# Substitutions in a minibinder for an FMN reductase

The target is FMN reductase (NADPH) from Eubacteriales.

Target sequence: MNILKAIEMRKSVRSYTEERIEEEKLKAMIRAGNLAPVFGRFHITVIENQDLLREINDITLDMMKHSGNGFMENQAAIEGYQPLYGAGVMFVLSVPGGNDEHGFQMANAACAAENMIVEATELGLGSCFIMGPMIAFSKDEVAEKAQIPEGDVPLVGILAGYPAQPLSVNERREPDNVTWLK

Starting minibinder: EISIEEIAREIRKLLAFLSGFYPPSSIEKFIEAFRNSKTPEEYAEVLKELKKFASKALEFLWKFDFFDN

Co-folded model of the target and the binder:
């Protein structure tokens, strides 16, 4: 698959099969993330442990149910909703805690994440960029089990797995947002 | 009955989480209110207001996730 085709087929996948991702594909995604432009550092935690993924999912759902926010509570009440969508792998991108006045840490994480997502699509995997479930790592037990580096803040999760439905070209409307100075 | 230490720990965890998504200027009032708190009631009020802010922040993060195809 060429690079533009992978980008065209990339979408947020929210339903996965139980098929395990081969280690070589996970390594390719890690390499893709580490080749993104970076100012400073970030960390990649790869979670394949199914018990830990279920725990993170269930803690996230519980926090949504008790959030006091109508949107979050309504979402959590939807029958069958799972914050991690049953994905078999989650990559957690974490950054040093502290001042990010210039947004460099979010830019680092976002550039790495998109490289990993496009590589996942090239490999025949589905993926999903998530941010909300990172709140589960505010619980020390979760952060310790995931071995999140001390002082790091988890910013971005990338769910990955074989998609439950075949991928196809993303039908996103072409925006009128280009100025071209010839 | 919850201790000041327990409330303060929760405040610090929420501030750490938000620091990944917001510049210090956006959460400065919570940091200052936390720093100036002395009584259980003052810490509880900071936690209450911080939870409301964090709840709205999380809503935006989930809306971002849900809008992509």

Every structure and binding outcome here is a computed prediction, and none has been measured.

Step 1. The F66->T variant is predicted to bind better than the starting sequence and becomes the working design. In the binder's third helix, F66 lies against target F71, Q75 and Y81, whereas the smaller threonine keeps only Q75. Binder W62 now reaches target F71, and binder D65 gains packing and a hydrogen bond at target M131, although binder D68 loses its bonds to target R10 and S12. Removing the ring may let the helix settle more favorably.

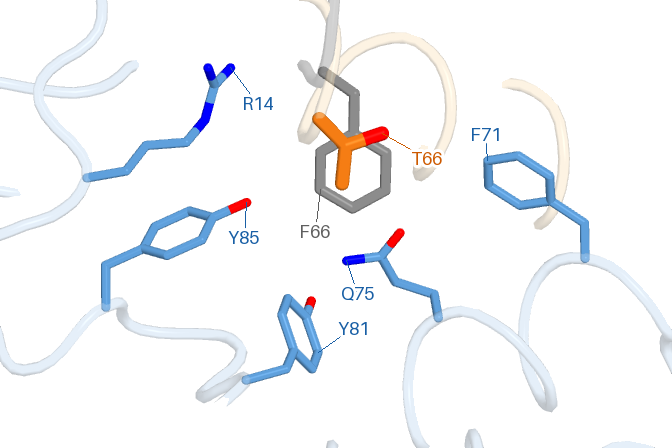
F66->T near target F71, Q75 and Y81, with the old side chain gray, the new one orange and target residues blue. In every panel, a dashed line is a polar contact in that particular model; some don't hold up in repeat predictions, and the text doesn't count them.

Step 2. Introducing F17->L + E59->H + F67->Y sharply lowers predicted affinity. In the working design, F17 in the first helix covers target M134 and I135, E59 hydrogen-bonds to target N69 and leans on target F71, and the backbone of F67 bonds to target R14. The variant cannot be placed reliably on the target, so its contacts are unknown and no single substitution can be blamed.

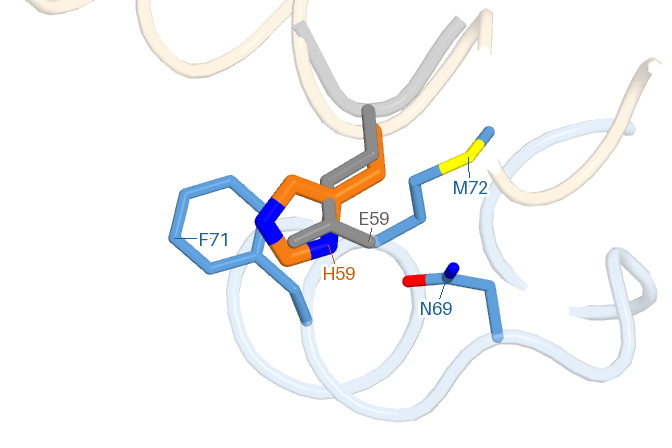
E59->H beside target N69, F71 and M72.

Step 3. Judged against the working design, T66->Y confers much weaker predicted binding. The threonine's contact with target Q75 gives way to a complex with no dependable geometry. Both aromatic residues tried here fare worse than threonine, which suggests that a compact side chain suits this position.

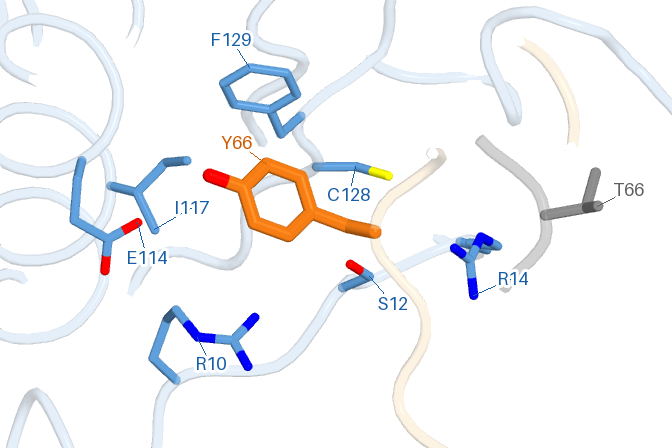
T66->Y, with the variant laid onto the earlier design's pose, near target R10, S12, R14 and F129.

Step 4. With F67->Y alone, the binder likely ranks alongside the working design, which stays unchanged. Either residue bonds to target R14 through its backbone, an interaction that needs no help from the added hydroxyl. The loss in step 2 therefore probably involves F17->L, E59->H or both.

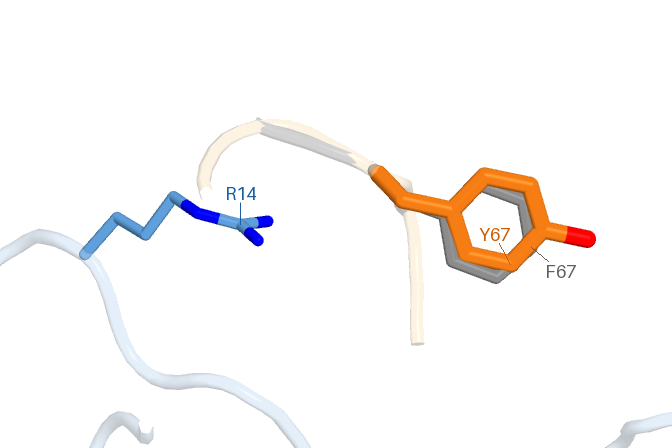
F67->Y beside target R14.

Step 5. Scoring of R9->Y + F21->Y + F64->E places its predicted binding about level with the working design, and it is not adopted. In the first helix, Y9 turns a marginal contact with target D140 into packing and a hydrogen bond. Y21 keeps the phenylalanine's place against target M106, M131 and L155 and adds a hydrogen bond to the L155 backbone. However, E64 gives up the ring's hydrophobic contact with target F129 and M131, while binder K13 and P24 lose touch with target S138 and E101, respectively. Gains and losses may cancel.

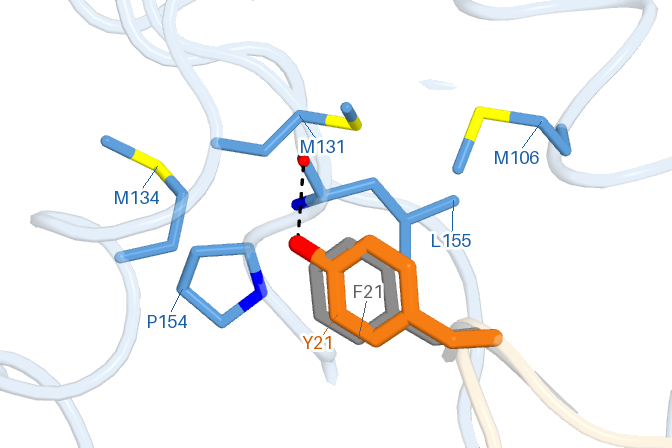
F21->Y among target M106, M131 and L155.

Step 6. Our model suggests that R9->V + F17->T + L61->Y hinders recognition of the target. V9 loses the arginine's faint contact with target D140, and Y61 meets target M131 as leucine does. The clearest change is at binder position 17, where the small, polar threonine leaves target M134 and I135 and only grazes S138 and V153. Uncovering that hydrophobic patch is a plausible cause, though it is not tested alone.

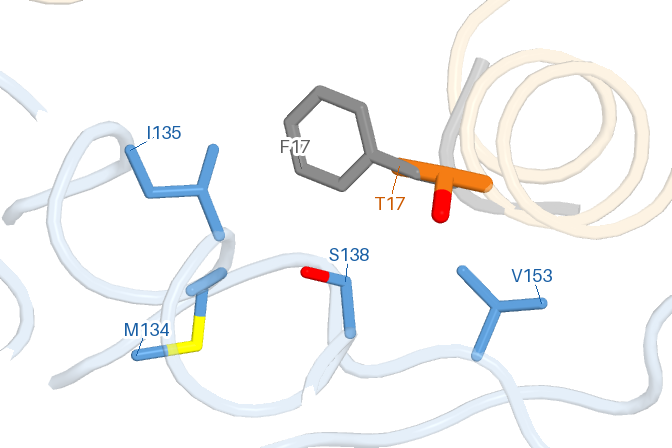
F17->T near target M134, I135, S138 and V153.

Step 7. The S19->Q + F21->L + T66->S variant is predicted to bind far worse and is dropped. Beforehand, binder S19 only brushes target G98 and V153, F21 rests against target M106, M131 and L155, and T66 meets target Q75. The variant has no reliable bound arrangement. Losing the ring at 21 or the threonine's methyl group at 66 could loosen the fit, but these effects cannot be separated from that of the longer glutamine.

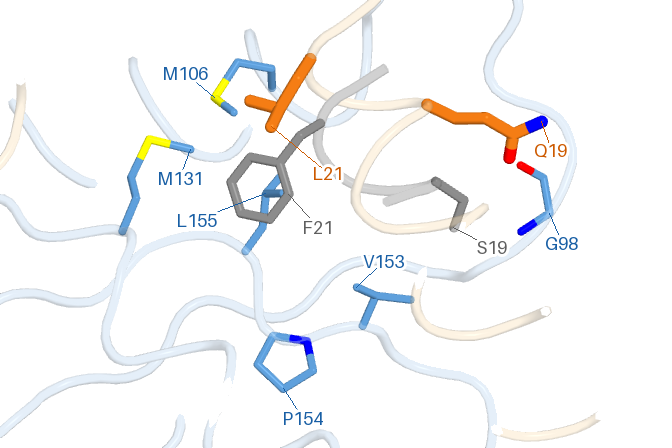
F21->L + S19->Q near target M106, M131, V153 and L155.

Step 8. Introducing N69->L at the binder's C-terminus lowers its predicted affinity. The asparagine hydrogen-bonds to target S12 and, through its backbone, to target R10 and R172. Leucine retains only backbone bonds to S12, and binder K13 also slips from target S138. A nonpolar side chain seems poorly matched to these polar, positively charged loops.

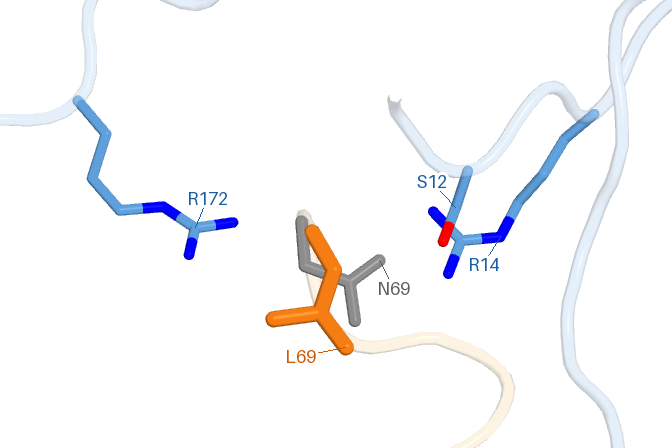
N69->L beside target S12, R14 and R172.

Step 9. Judged against the working design, F21->W + P24->F + N69->Q confers diminished predicted binding. W21 keeps target M106, M131 and L155 as partners, but F24, in the second helix, loses the proline's contact with target N99 and E101. Binder Q69 makes backbone bonds to target R10 and S12, without the asparagine's link to R172 or its side-chain bond to S12. Polarity alone may not suffice at the terminus, although the other substitutions could equally explain the decline.

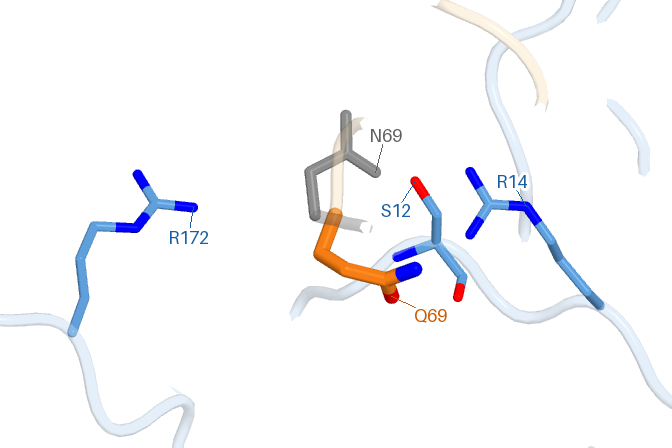
N69->Q near target S12, R14 and R172.

Step 10. With F17->L + P24->T + K63->S, the binder likely ranks far below the working design. The original residues touch separate parts of the target: F17 meets M134 and I135, P24 meets N99 and E101, and K63 meets F71. No trustworthy pose emerges to show what replaces these contacts. F17->L is shared with the large loss in step 2, which makes it a suspect without isolating it.

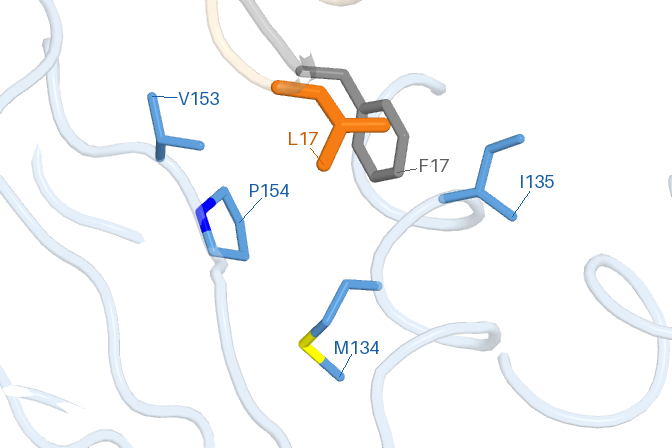
F17->L beside target M134, I135 and V153.

Step 11. Scoring of R9->E + W62->F + F67->M predicts better binding, and this variant becomes the working design. Binder W62 sits among target T60, M64, M72, G132 and P133. Phenylalanine keeps these partners and adds target M63, while giving up F71, I135 and a hydrogen bond to Y81. Binder L58 also reaches target M63, so the smaller ring may fit this methionine-rich pocket more snugly. M67 preserves the backbone bond to target R14, and E9 puts a negative charge near target D140, which should be unfavorable. The gain belongs to the combination.

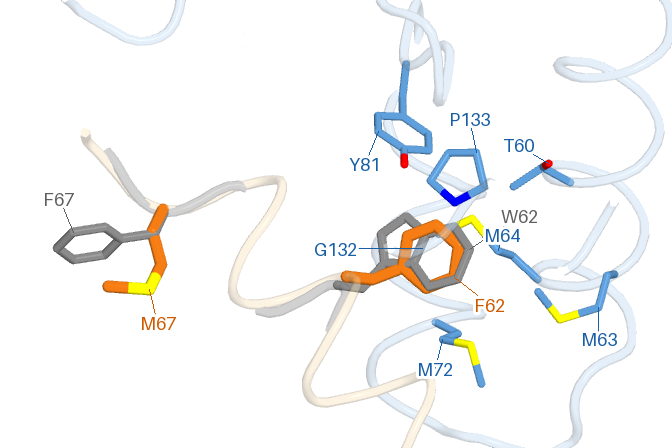
W62->F + F67->M, with target T60, M63, M64, M72 and Y81.

Step 12. Our model suggests that L61->K + D65->F + D68->S severely hinders recognition. In the working design, L61 lies against target M131, and D68 has no lasting partner. D65 touches target I130 and hydrogen-bonds to target R14 and the backbone of M131 and G132. The variant's placement is too uncertain to read, but phenylalanine cannot supply the aspartate's side-chain hydrogen bonds, and lysine brings charge to a hydrophobic contact. Either could be costly.

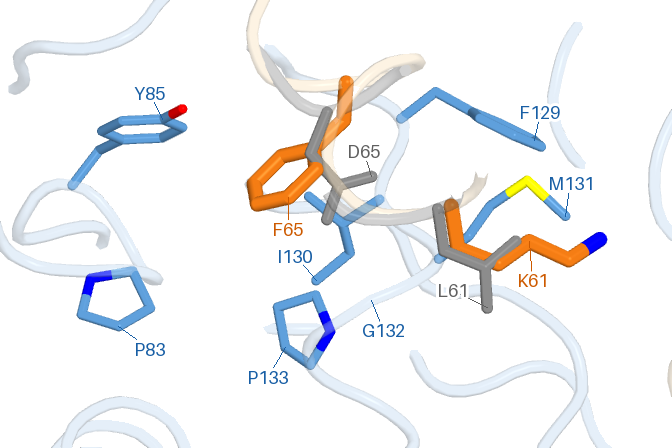
D65->F + L61->K near target Y85, I130, M131 and G132.

Step 13. The E32->T + L61->V + K63->A variant is predicted to bind worse and is set aside. Binder position 32 stays clear of the target, while V61 and A63 still reach target M131 and F71, respectively. Binder D65 gains a backbone bond to target Y85, but binder L58 and F62 both lose target M63, and F62 also loses P133. The shorter side chains may seat the third helix less well.

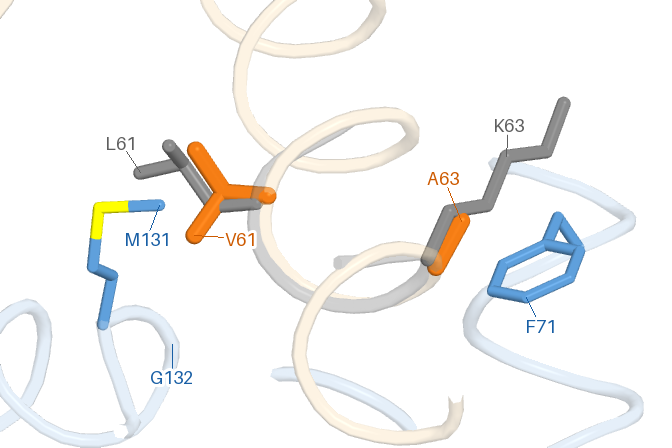
L61->V + K63->A beside target M131 and F71.

Step 14. Introducing F17->Y + E59->I + K63->E greatly lowers predicted affinity. Y17 still covers target M134 and I135, and E63 still touches target F71. I59 lies against target N69 and F71 but cannot make the glutamate's hydrogen bond to N69. Binder S55 loses its bond to that same target residue, and binder L58 and F62 withdraw from target M63. These losses may contribute, but they do not fully explain so large a drop.

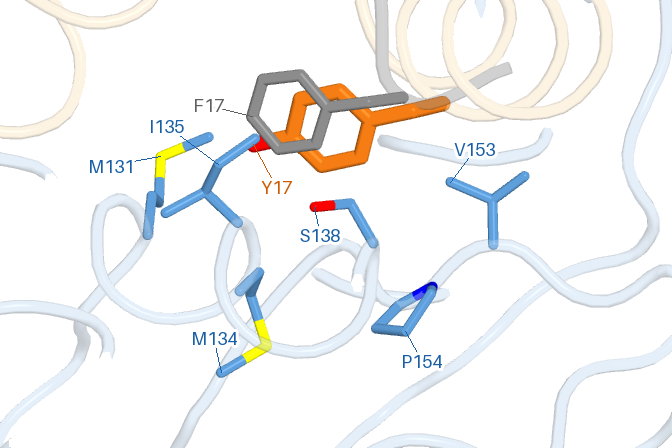
F17->Y near target M134, I135 and V153.

Step 15. Judged against the working design, I2->M + A16->R + D68->A confers improved predicted binding, and the substitutions are carried forward. Binder position 2 remains out of contact, and R16, like alanine, only skims target V153. Where D68 has no stable partner, A68 makes backbone hydrogen bonds to target S12 and R14. Binder M67 trades target R14 for F71, D65 gains a backbone bond to target Y85, and K13 exchanges its salt bridge with target D140 for contact with S138. A better-seated tail is a reasonable explanation, though no substitution is isolated.

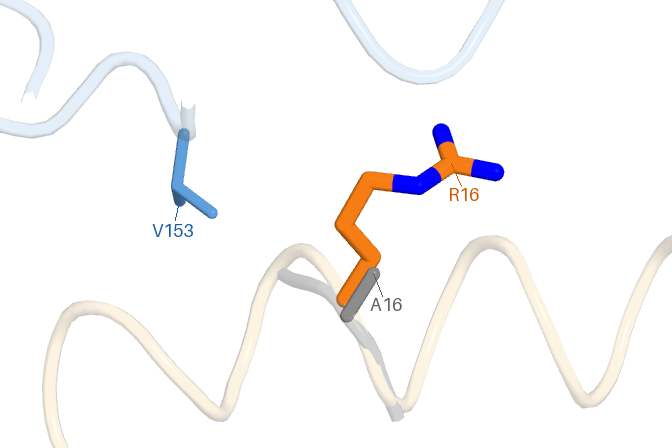
A16->R beside target V153.

The best design overall comes from step 15. It carries I2->M + R9->E + A16->R + W62->F + T66 in place of the original F66, together with F67->M + D68->A. It is predicted to bind far better than the starting sequence, with a confidently modelled interface.

Final minibinder: EMSIEEIAEEIRKLLRFLSGFYPPSSIEKFIEAFRNSKTPEEYAEVLKELKKFASKALEFLFKFDTMAN

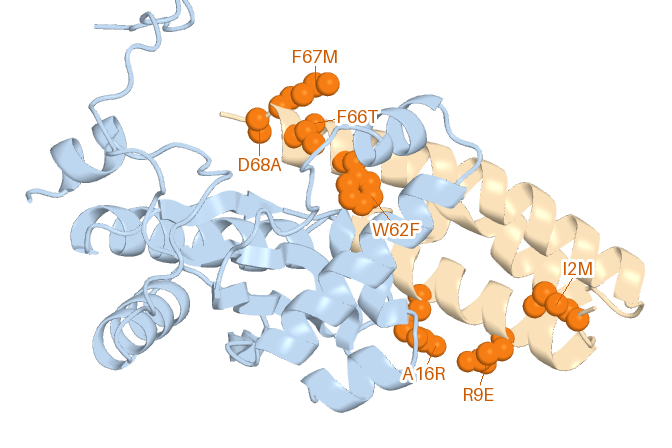
The whole final complex, with the target pale blue, the binder pale orange and side chains that differ from the start as orange spheres.

The predictions favor a binder that covers this target's methionine-rich surface with well-fitted hydrophobic side chains. In the first helix, F17 covers target M134 and I135, and every variant replacing it fares worse, though always with other substitutions present. Position 21 appears to need an aromatic ring against target M106, M131 and L155, with tyrosine tolerated in one combination. In the third helix, L58 and F62 occupy the region around target M63 and M72, L61 and F64 lie against target M131, and the long side chain of K63 meets target F71. Compact threonine is favored at 66.

Polar contacts complete the modelled interface. Binder S55 and E59 hydrogen-bond to target N69, and D65 bonds to the backbone of target M131 and G132. Binder P24 and S25 meet target E101. At the tail, a small residue at 68 and asparagine at 69 accompany backbone bonds to the target loop carrying R10, S12 and R14.

The clearest things to avoid, each tested alone, are an aromatic ring at binder position 66 and leucine at 69. Combined substitutions also argue against shrinking F17 or F21, replacing L61 or K63, and removing the hydrogen-bonding side chains of E59 or D65.